Sequence of the target, UPF0102 protein E7355_03650 from a Clostridiales bacterium: MSNSPQDVYKKVLGKKGEKAVEKHLKKAGMKILYRNFQTPFGEADLIAEDNDEVVFIEVKTRTTENFGSGAEAVGKTKQQRYYKIAQYYGLQTGVEVNARFDVAEVSADLQINYYKNAF

Sequence of the starting antibody Fv: VH: EVQLVESGGGLVQPGGSLRLSCVASGLTKRYALMSWVRQAPGKGLEWVSAIIRFLNTTYYSDSVKGRFTISRDSSMNTLYLQMDSLRVEDTAVYFCARDFTENKPPGEPPYSSIYYWGQGTLVTVSS VL: QSVVTQPPSVSAAPGQKVTISCSGGSFGDGGNIVSWYQQLPGTAPKLLIYDNSKRPSGIPDRFSGSKSGTSATLDITGLQTGDEADYYCGTLDYTEFKGVFGGGTKLTVL

A model of the two together, with the target as the first chain:
């Protein structure tokens, strides 16, 4: 199945965006624990360690077609999915630390708007 | 060797309260989940409540939700079950239980096996 | 509500083999992990099988477990009179993060 040029562009931007977020996290002193962490409730894009917290990061890519500025709210359904992903992570790892849920917005020029404790 | 020792069981009237304790001792390599499992006389095992170490998330069976409260004190390695508004059907031996978690590849379900069991403490709810 | 079904009883003579089944709809849908427990009369349960088929240290290999689809089995070969016990399967219901046990199977060694 062939994809339109716009579909290919969005996929390439998404992959480059995730790498840009990873660089941002590393520069901020965070340690990447998992990429694309799979659970029965869905996938977490990035999981990182920030001091004594496990951070679940939703990566959002923006295109020129997304005219909003600032953080776009993560919907209630997706928030509850992330909470279940975090519970699953805790059952799998047995760690005893706090969790945090962040959002990384990536623009077309790979600039990062990072929102700590977004939900 | 890990040992789990329950206490706090006894005879209580309907509507009364009891607090169960479970003290763990011995070397513990890894665990994610602590739980209470009960067994009424002549009946099977019934899961009652659990607490996950990560975020101290608590879960309850429908039969006890709103009446029982699970908690823990990590500094004392102790698990508690506060039982309020007790009913005759709560009569059972209550076992303290702890899992044994092994690292698994991402995407595979965690182990939810109860590896360690206490000896149980009897709760009798009777007029 | 998850329902996990076990036969209420099984029996066989010493030296023989028995199979105890455990089935429920949730076993196949979420990739649930099945464990088996032995409860000798008057004692606390003991873990026999975890992760569908693995044995803890000290459990002899005449106890074996398997899982396929919505069903799991515990096989006991070389039955001994000391194997008379109640046997439970158990799992975690990943839709609600709640533990679930089968109703138990009483093994009689005749």
């Amino acid at each position: 199945m062939s994809n339109s040029p716009q579909d290919v562009y969005k996929k390439v931007l998404g992959k480059k965006g995730e790498k840009a977020v990873e660089k941002h996290l590393k520069k901020a002193g965070m340690k990447i624990l998992y990429r694309n962490f799979q659970t029965p409730f869905g996938e977490a894009d990035l999981i990182a360690e920030d001091n004594d917290e496990v951070v679940f990061i939703e990566v959002k890519t923006r295109t020129t077609e997304n005219f909003g500025s600032g953080a776009e709210a993560v919907g209630k359904t997706k928030q509850q999915r992330y909470y279940k992903i975090a519970q699953y992570y805790g059952l799998q790892t047995g760690v005893e630390v706090n969790a945090r849920f962040d959002v990384a917005e990536v623009s077309a020029d790979l600039q990062i708007n990072y929102y700590k404790n977004a939900f | 060797e890990v040992q789990l020792v329950e206490s706090g069981g006894g005879l209580v009237q309907p509507g009364g309260s009891l607090r169960l304790s479970c003290v763990a001792s011995g070397l513990t390599k890894r665990y994610a989940l602590m739980s209470w499992v009960r067994q009424a006389p002549g009946k099977g095992l019934e899961w009652v409540s659990a607490i996950i170490r990560f975020l101290n998330t608590t879960y309850y069976s429908d039969s006890v939700k709103g009446r029982f409260t699970i908690s823990r004190d990590s500094s004392m390695n102790t698990l508690y079950l506060q039982m309020d508004s007790l009913r005759v059907e709560d009569t059972a031996v209550y076992f303290c239980a702890r899992d044994f978690t092994e690292n698994k590849p991402p995407g595979e379900p965690p182990y939810s096996s109860i590896y360690y069991w206490g000896q149980g403490t009897l709760v009798t709810v009777s007029s | 509500q998850s329902v996990v079904t076990q036969p209420p009883s099984v029996s066989a003579a010493p030296g023989q083999k028995v199979t105890i089944s455990c089935s429920g709809g949730s076993f196949g849908d979420g990739g649930n992990i099945v464990s088996w427990y032995q409860q000798l009369p008057g004692t606390a349960p003991k873990l026999l099988i975890y992760d569908n088929s693995k044995r803890p240290s000290g459990i002899p290999d005449r106890f074996s477990g398997s899982k396929s689809g919505t069903s799991a089995t515990l096989d006991i070969t070389g039955l001994q009179t000391g194997d008379e016990a109640d046997y439970y399967c158990g799992t975690l219901d990943y839709t609600e993060f709640k533990g679930v046990f089968g109703g138990g199977t009483k093994l009689t060694v005749l």

The site centers on the target helix spanning K84 to T93, flanked by the G94 to A99 segment and the F37 to F41 loop. Target L91 is surrounded by heavy-chain A32, L33, I52 and P110 and light-chain F97. Nearby, heavy-chain F54 rests in a hydrophobic patch, while heavy-chain R53 and R72 form salt bridges with target E96. Numbering is sequential along each chain and follows no antibody scheme.

All structures are models, and their implications for binding are computed estimates, untested by experiment. Each trial mutates the baseline, meaning the best design so far.

## Trial 1: Both CDR3 loops

Heavy-chain G107P replaces a glycine that grazes target Q38, Y88 and Q92, and light-chain Y94W enlarges a ring lying against target Y88. The variant ranks worse and cannot be placed confidently on the target. Either a restricted backbone or the bulkier ring could be responsible.

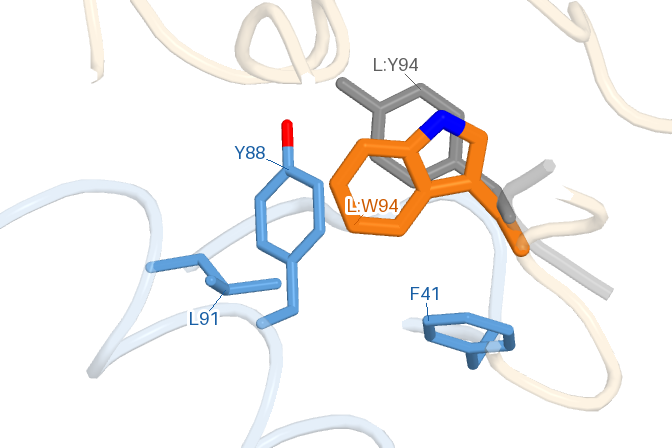
Light-chain Y94W near target F41, Y88 and L91, with the old side chain gray, the new one orange and target residues blue. The close-ups each come from a single predicted structure, whose polar contacts are dashed; some don't hold up in repeat predictions, and the text doesn't count them.

## Trial 2: Two basic residues

Heavy-chain R53H/K104S replaces the arginine that pairs with target E96 and hydrogen-bonds to the target G94 backbone, plus a lysine brushing target Q92. Predicted binding is much weaker, and no reliable pose emerges. Histidine, shorter and mostly neutral, probably cannot maintain the salt bridge, although the two mutations are not separated.

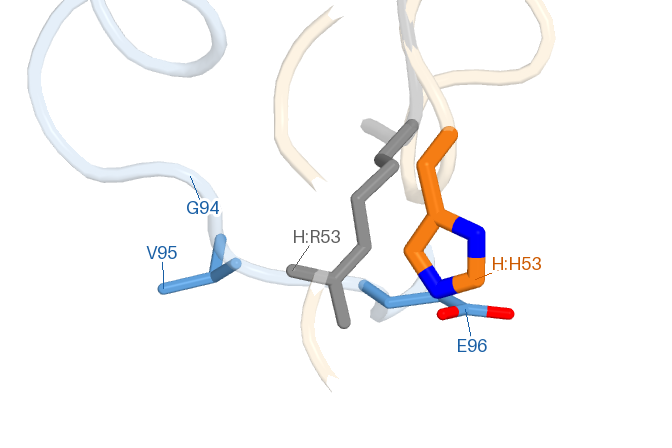
Heavy-chain R53H, overlaid on the baseline pose, beside target G94, V95 and E96.

## Trial 3: Changes across three loops

Heavy-chain L55A/P105N/P109W accompanies light-chain F97L. The original heavy-chain residues respectively contact target A99, form a backbone hydrogen bond to Q92 and graze Y88; the phenylalanine meets target F41, Q87 and L91. The combination ranks far worse, leaving the pose uncertain. Trimming two hydrophobic contacts may contribute, as may replacing two loop-stiffening prolines.

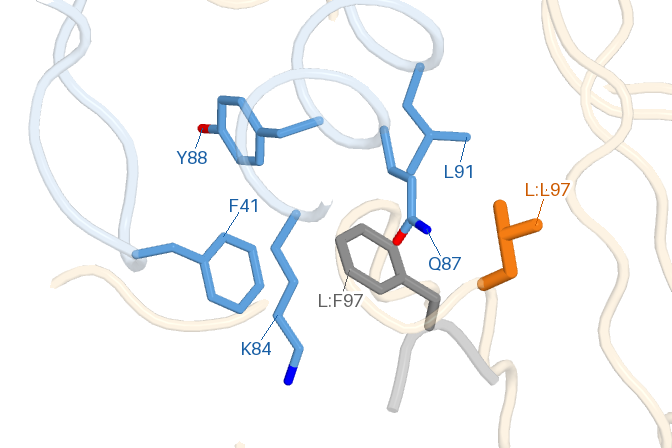
Light-chain F97L, overlaid on the baseline pose, near target F41, Q87 and L91.

## Trial 4: Around target L91

Heavy-chain Y31A/L33M is combined with light-chain L92H/F97Y. Heavy-chain Y31 skims target G94, while the other three residues border target L91, light-chain L92 only loosely. Predicted binding is reduced. There is no dependable pose to inspect, but added polar groups may suit the leucine's surroundings poorly.

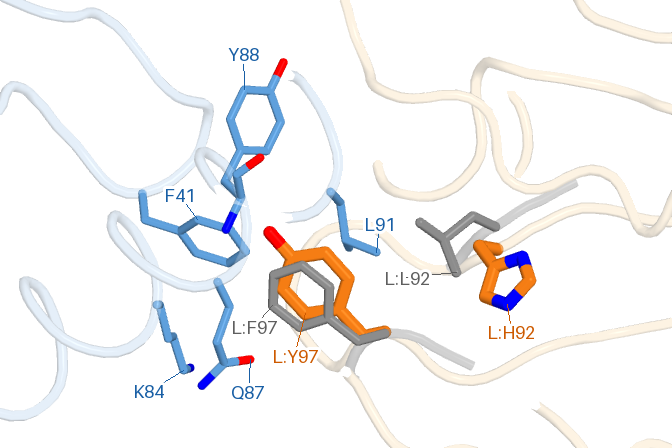
Light-chain L92H/F97Y near target F41, Q87 and L91.

## Trial 5: Aromatics in CDR-L3

Light-chain L92F/F97Y changes the leucine at the edge of target L91 and the ring contacting target F41, Q87 and L91. This pair is predicted to bind more weakly, with no trustworthy placement. The hydroxyl shared with trial 4 is a suspect, but both trials also replace light-chain L92.

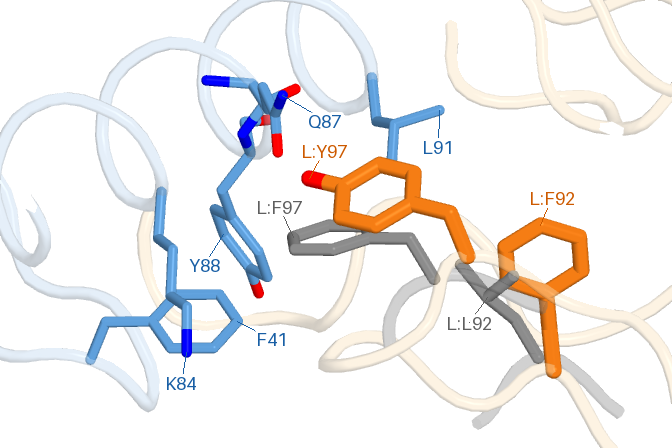
Light-chain L92F/F97Y beside target F41, Q87 and L91.

## Trial 6: A hydroxyl in CDR-H2

Heavy-chain F54Y adds a hydroxyl to the ring nestled among target F56, A86, Y89, G90, V95, V97 and A99. This single mutation is predicted to be severely damaging, and the complex is no longer modeled with confidence. The patch probably offers neither room nor a hydrogen-bond partner for a buried hydroxyl.

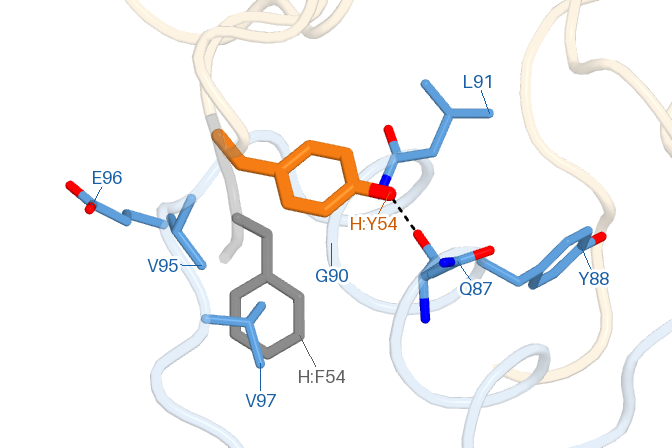
Heavy-chain F54Y near target G90, V95 and V97.

## Trial 7: Two light-chain loops

Light-chain G31Y/Y94F puts a ring where glycine makes no steady contact and removes the hydroxyl from the tyrosine against target Y88. Predicted binding is stronger, and the variant becomes the baseline.

Light-chain Y31 now meets target T39, P40 and Y88, and light-chain F94 contacts both P40 and Y88. The added packing plausibly outweighs a lost hydrogen bond between the light-chain T95 backbone and target K84, though neither mutation can be credited alone.

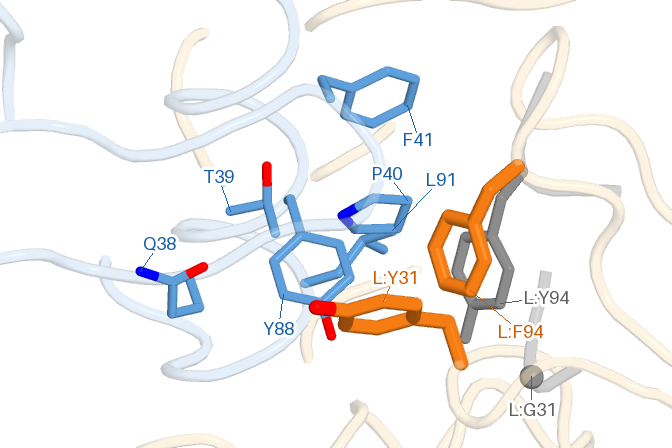
Light-chain G31Y/Y94F with target T39, P40 and Y88.

## Trial 8: Three rings and a glutamate

Heavy-chain F54W/E108L alters the ring in the hydrophobic patch and a glutamate whose backbone bonds to target Q92. Light-chain Y31F/F94L alters both rings against target P40 and Y88. The design ranks far worse and lacks a credible pose. Tryptophan overfilling the patch would fit trial 6, but the other mutations may also matter.

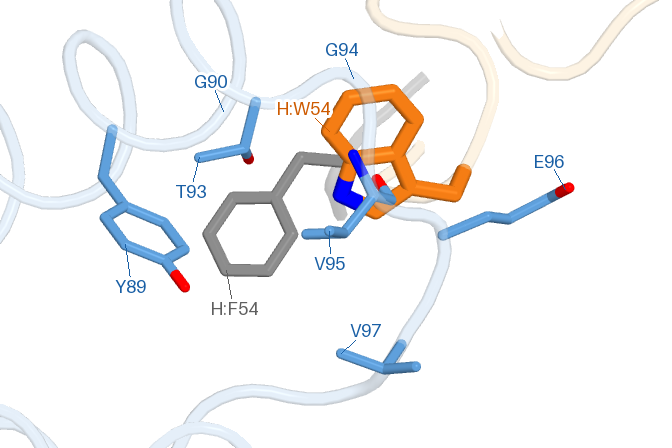
Heavy-chain F54W, overlaid on the baseline pose, near target Y89, G90, V95 and V97.

## Trial 9: Proline in CDR-H3

Heavy-chain Y111P replaces a tyrosine with no persistent target contact. Predicted binding is weaker. The proline just reaches target L91, heavy-chain R30 gains a hydrogen bond to the target T93 backbone, and light-chain F97 loses contact with target K84. These mixed changes give no clear explanation.

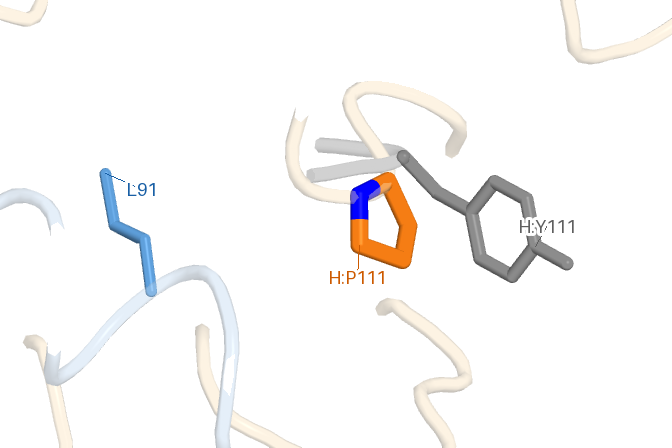
Heavy-chain Y111P near target L91.

## Trial 10: Histidine and isoleucine

Heavy-chain T101H replaces a threonine skimming target L91 to G94, while light-chain Y31I replaces the ring against target T39, P40 and Y88. The pair ranks worse.

The histidine lies against target Q92 to G94 and bonds to the Q92 backbone, but the isoleucine retains only target P40. Light-chain F94 and F97 lose contact with target P40 and K84, respectively, and heavy-chain T57 loses packing with target Q87. These losses seem to outweigh the gains.

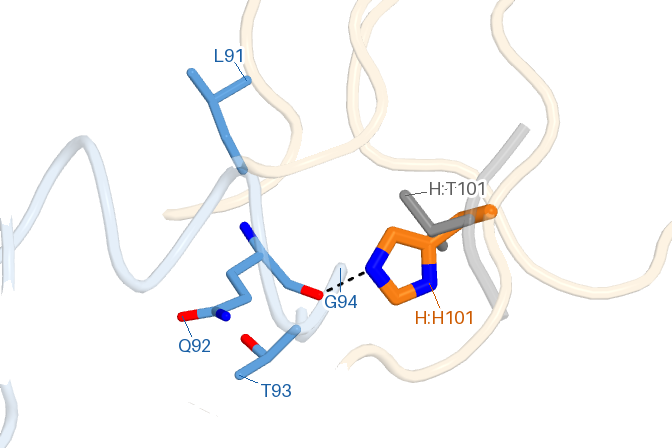
Heavy-chain T101H alongside target L91 to G94.

## Trial 11: Flexible side chains

Heavy-chain Y31Q/L55M changes a tyrosine grazing target G94 and a leucine against target N98 and A99. The variant is predicted to bind more weakly. Glutamine finds no steady contact and methionine keeps only A99, while heavy-chain R53 trades its hydrogen bond to target G94 for packing with V95. CDR-H2 may be less well seated.

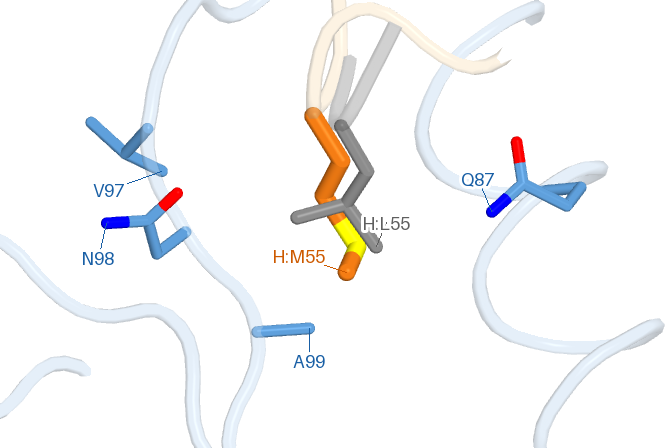
Heavy-chain L55M near target V97, N98 and A99.

## Trial 12: Rings beside target Y88

Heavy-chain P110F enlarges a residue touching target Y88, L91 and Q92, and light-chain F94Y restores the hydroxyl on the ring contacting target P40 and Y88. Predicted binding is reduced. The new phenylalanine gains no partners, the tyrosine loses Y88, and light-chain F97 loses target K84. Crowding between the loops is one possible cause.

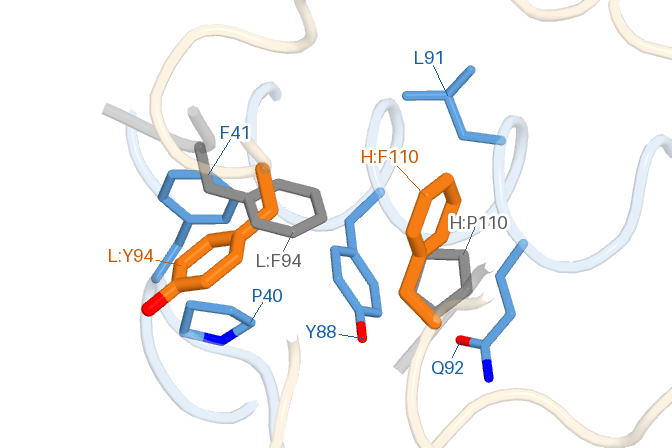
Heavy-chain P110F and light-chain F94Y with target P40, Y88, L91 and Q92.

## Trial 13: A leucine isomer

Heavy-chain L55I moves the branch point of the side chain resting on target N98 and A99. The mutation is predicted to be damaging. Isoleucine contacts target Q87 instead, suggesting that reaching the strand depends on leucine's shape as well as its hydrophobicity.

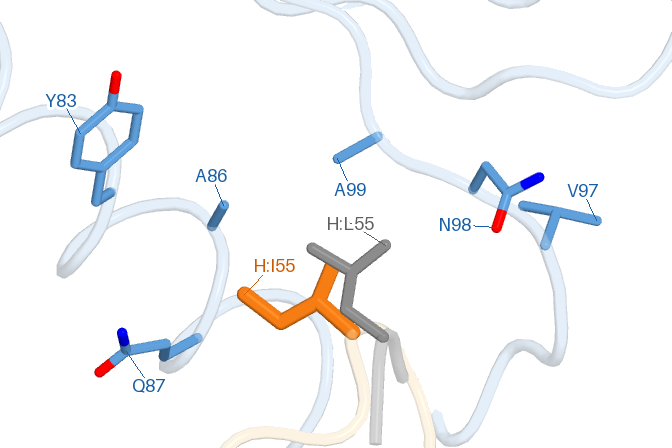
Heavy-chain L55I near target Q87, N98 and A99.

## Trial 14: Hydroxyl to methyl

Heavy-chain T101V preserves the shape of the threonine that brushes target L91 to G94. Predicted binding is improved, and the mutation joins the baseline. Valine makes the same marginal contacts, while heavy-chain R30 gains its hydrogen bond to the target T93 backbone. That bond also appears in trial 9, so a lower cost of shedding water from valine may be part of the explanation.

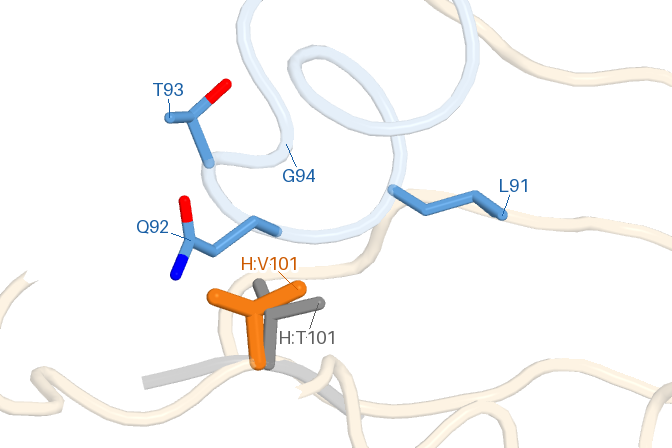
Heavy-chain T101V alongside target L91 to G94.

## Trial 15: CDR-H2 and CDR-H3 together

In heavy-chain I52L/P106S/E108L/Y111P, the original isoleucine contacts target Q87 and L91, and the proline contacts target Y34. The glutamate's backbone bonds to target Q92, and the tyrosine has no steady partner. The variant is predicted to bind more tightly, so all four mutations are carried forward.

Heavy-chain L52 keeps the same partners and S106 leaves the interface, while L108 meets target Y34 and F37 and P111 meets target Y88. Heavy-chain R30 adds contact with target G94, and heavy-chain Y59 replaces T57 in bonding to target Q87. Since Y111P alone ranks worse in trial 9, its effect may depend on the surrounding loop, which here presents new nonpolar surface to the target's rings.

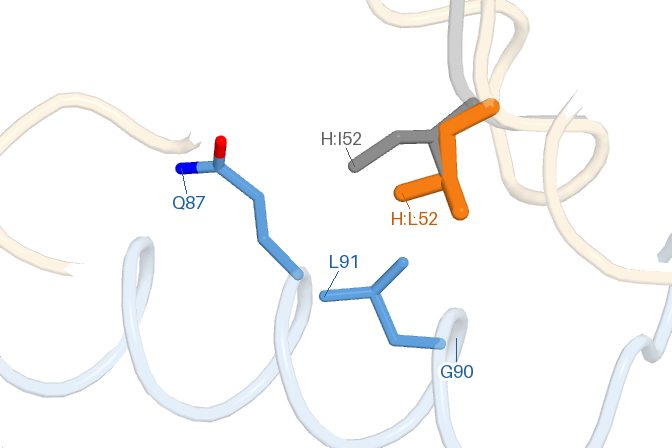
Heavy-chain I52L with target Q87, G90 and L91.

## Trial 16: A longer acid

Heavy-chain D99E adds one methylene to a residue without steady target contact. Predicted binding is much weaker. Glutamate grazes target L91, and heavy-chain R53 loses its bond to the target G94 backbone. The aspartate may support loop geometry, though the contacts hardly explain so large an effect.

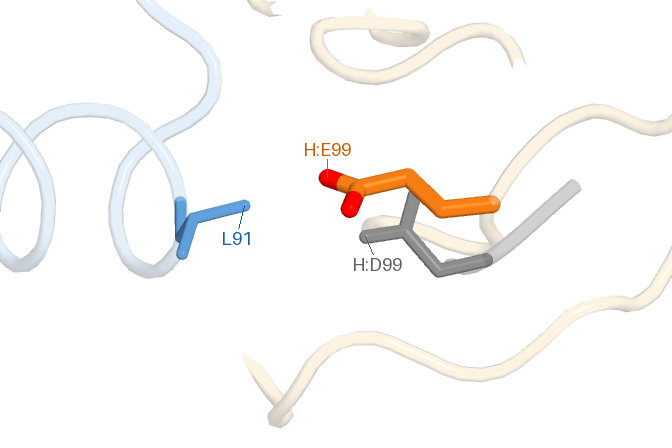
Heavy-chain D99E near target L91.

## Trial 17: One proline in, one out

Heavy-chain Y31P/P109S replaces the tyrosine skimming target G94 and a proline whose backbone bonds to target Q92. The pair ranks far worse. Serine preserves that bond, but the new proline makes no steady contact. Beside it, heavy-chain A32 loses target L91, and heavy-chain R30 leaves target T93 and G94 for a salt bridge with E96. Although light-chain F97 gains target Y88, distortion of CDR-H1 plausibly dominates.

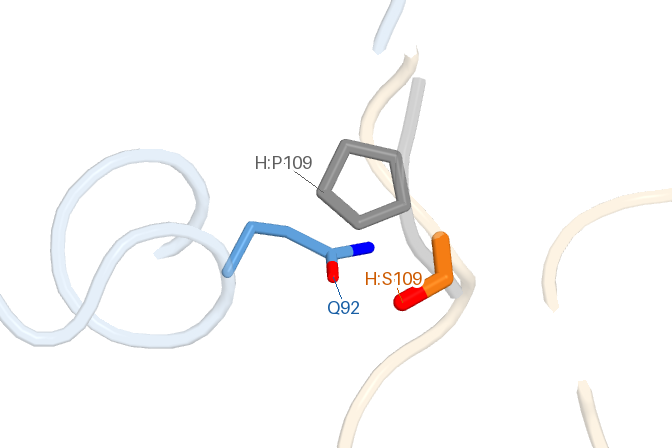
Heavy-chain P109S beside target Q92.

## The resulting design

The best design comes from trial 15 and ranks far better than the start, with a confidently modeled interface. It carries heavy-chain I52L/T101V/P106S/E108L/Y111P and light-chain G31Y/Y94F.

Its sequence: VH: EVQLVESGGGLVQPGGSLRLSCVASGLTKRYALMSWVRQAPGKGLEWVSAILRFLNTTYYSDSVKGRFTISRDSSMNTLYLQMDSLRVEDTAVYFCARDFVENKPSGLPPPSSIYYWGQGTLVTVSS VL: QSVVTQPPSVSAAPGQKVTISCSGGSFGDGYNIVSWYQQLPGTAPKLLIYDNSKRPSGIPDRFSGSKSGTSATLDITGLQTGDEADYYCGTLDFTEFKGVFGGGTKLTVL

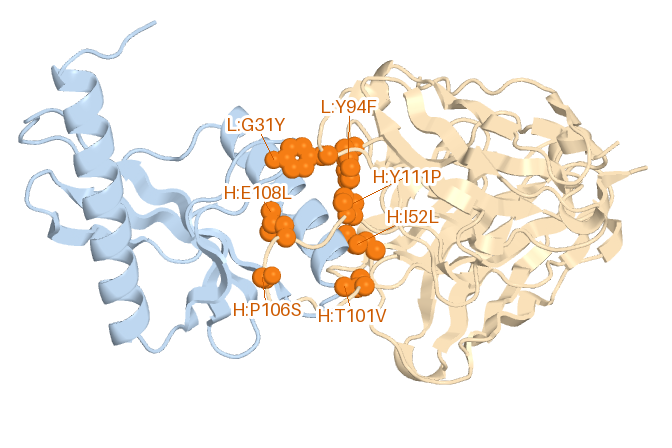
The final complex, with the target pale blue, the binder pale orange and side chains that differ from the start as orange spheres.

## What this target favors

The predictions favor phenylalanine at heavy-chain 54 in the hydrophobic patch, flanked by arginine at 53 for target E96 and leucine at 55 for target A99. They also favor a nonpolar collar around target L91, formed by heavy-chain A32, L33 and L52 and light-chain L92 and F97. Heavy-chain R30 and Y59 supply hydrogen bonds to target T93 and Q87.

At the edges, the preferred design places light-chain aromatics at 31 and 94 around target P40, and heavy-chain valine at 101 beside target T93. Heavy-chain L108 covers target Y34 and F37, and heavy-chain P111 meets target Y88. Of these, only the valine is shown to improve predicted binding on its own.

The predictions argue against a hydroxyl at heavy-chain 54, altered branching at 55 and a longer acid at 99. With less certainty, because the mutations come in groups, they also disfavor tryptophan at heavy-chain 54, proline at heavy-chain 31, and replacing heavy-chain R53 or light-chain F97.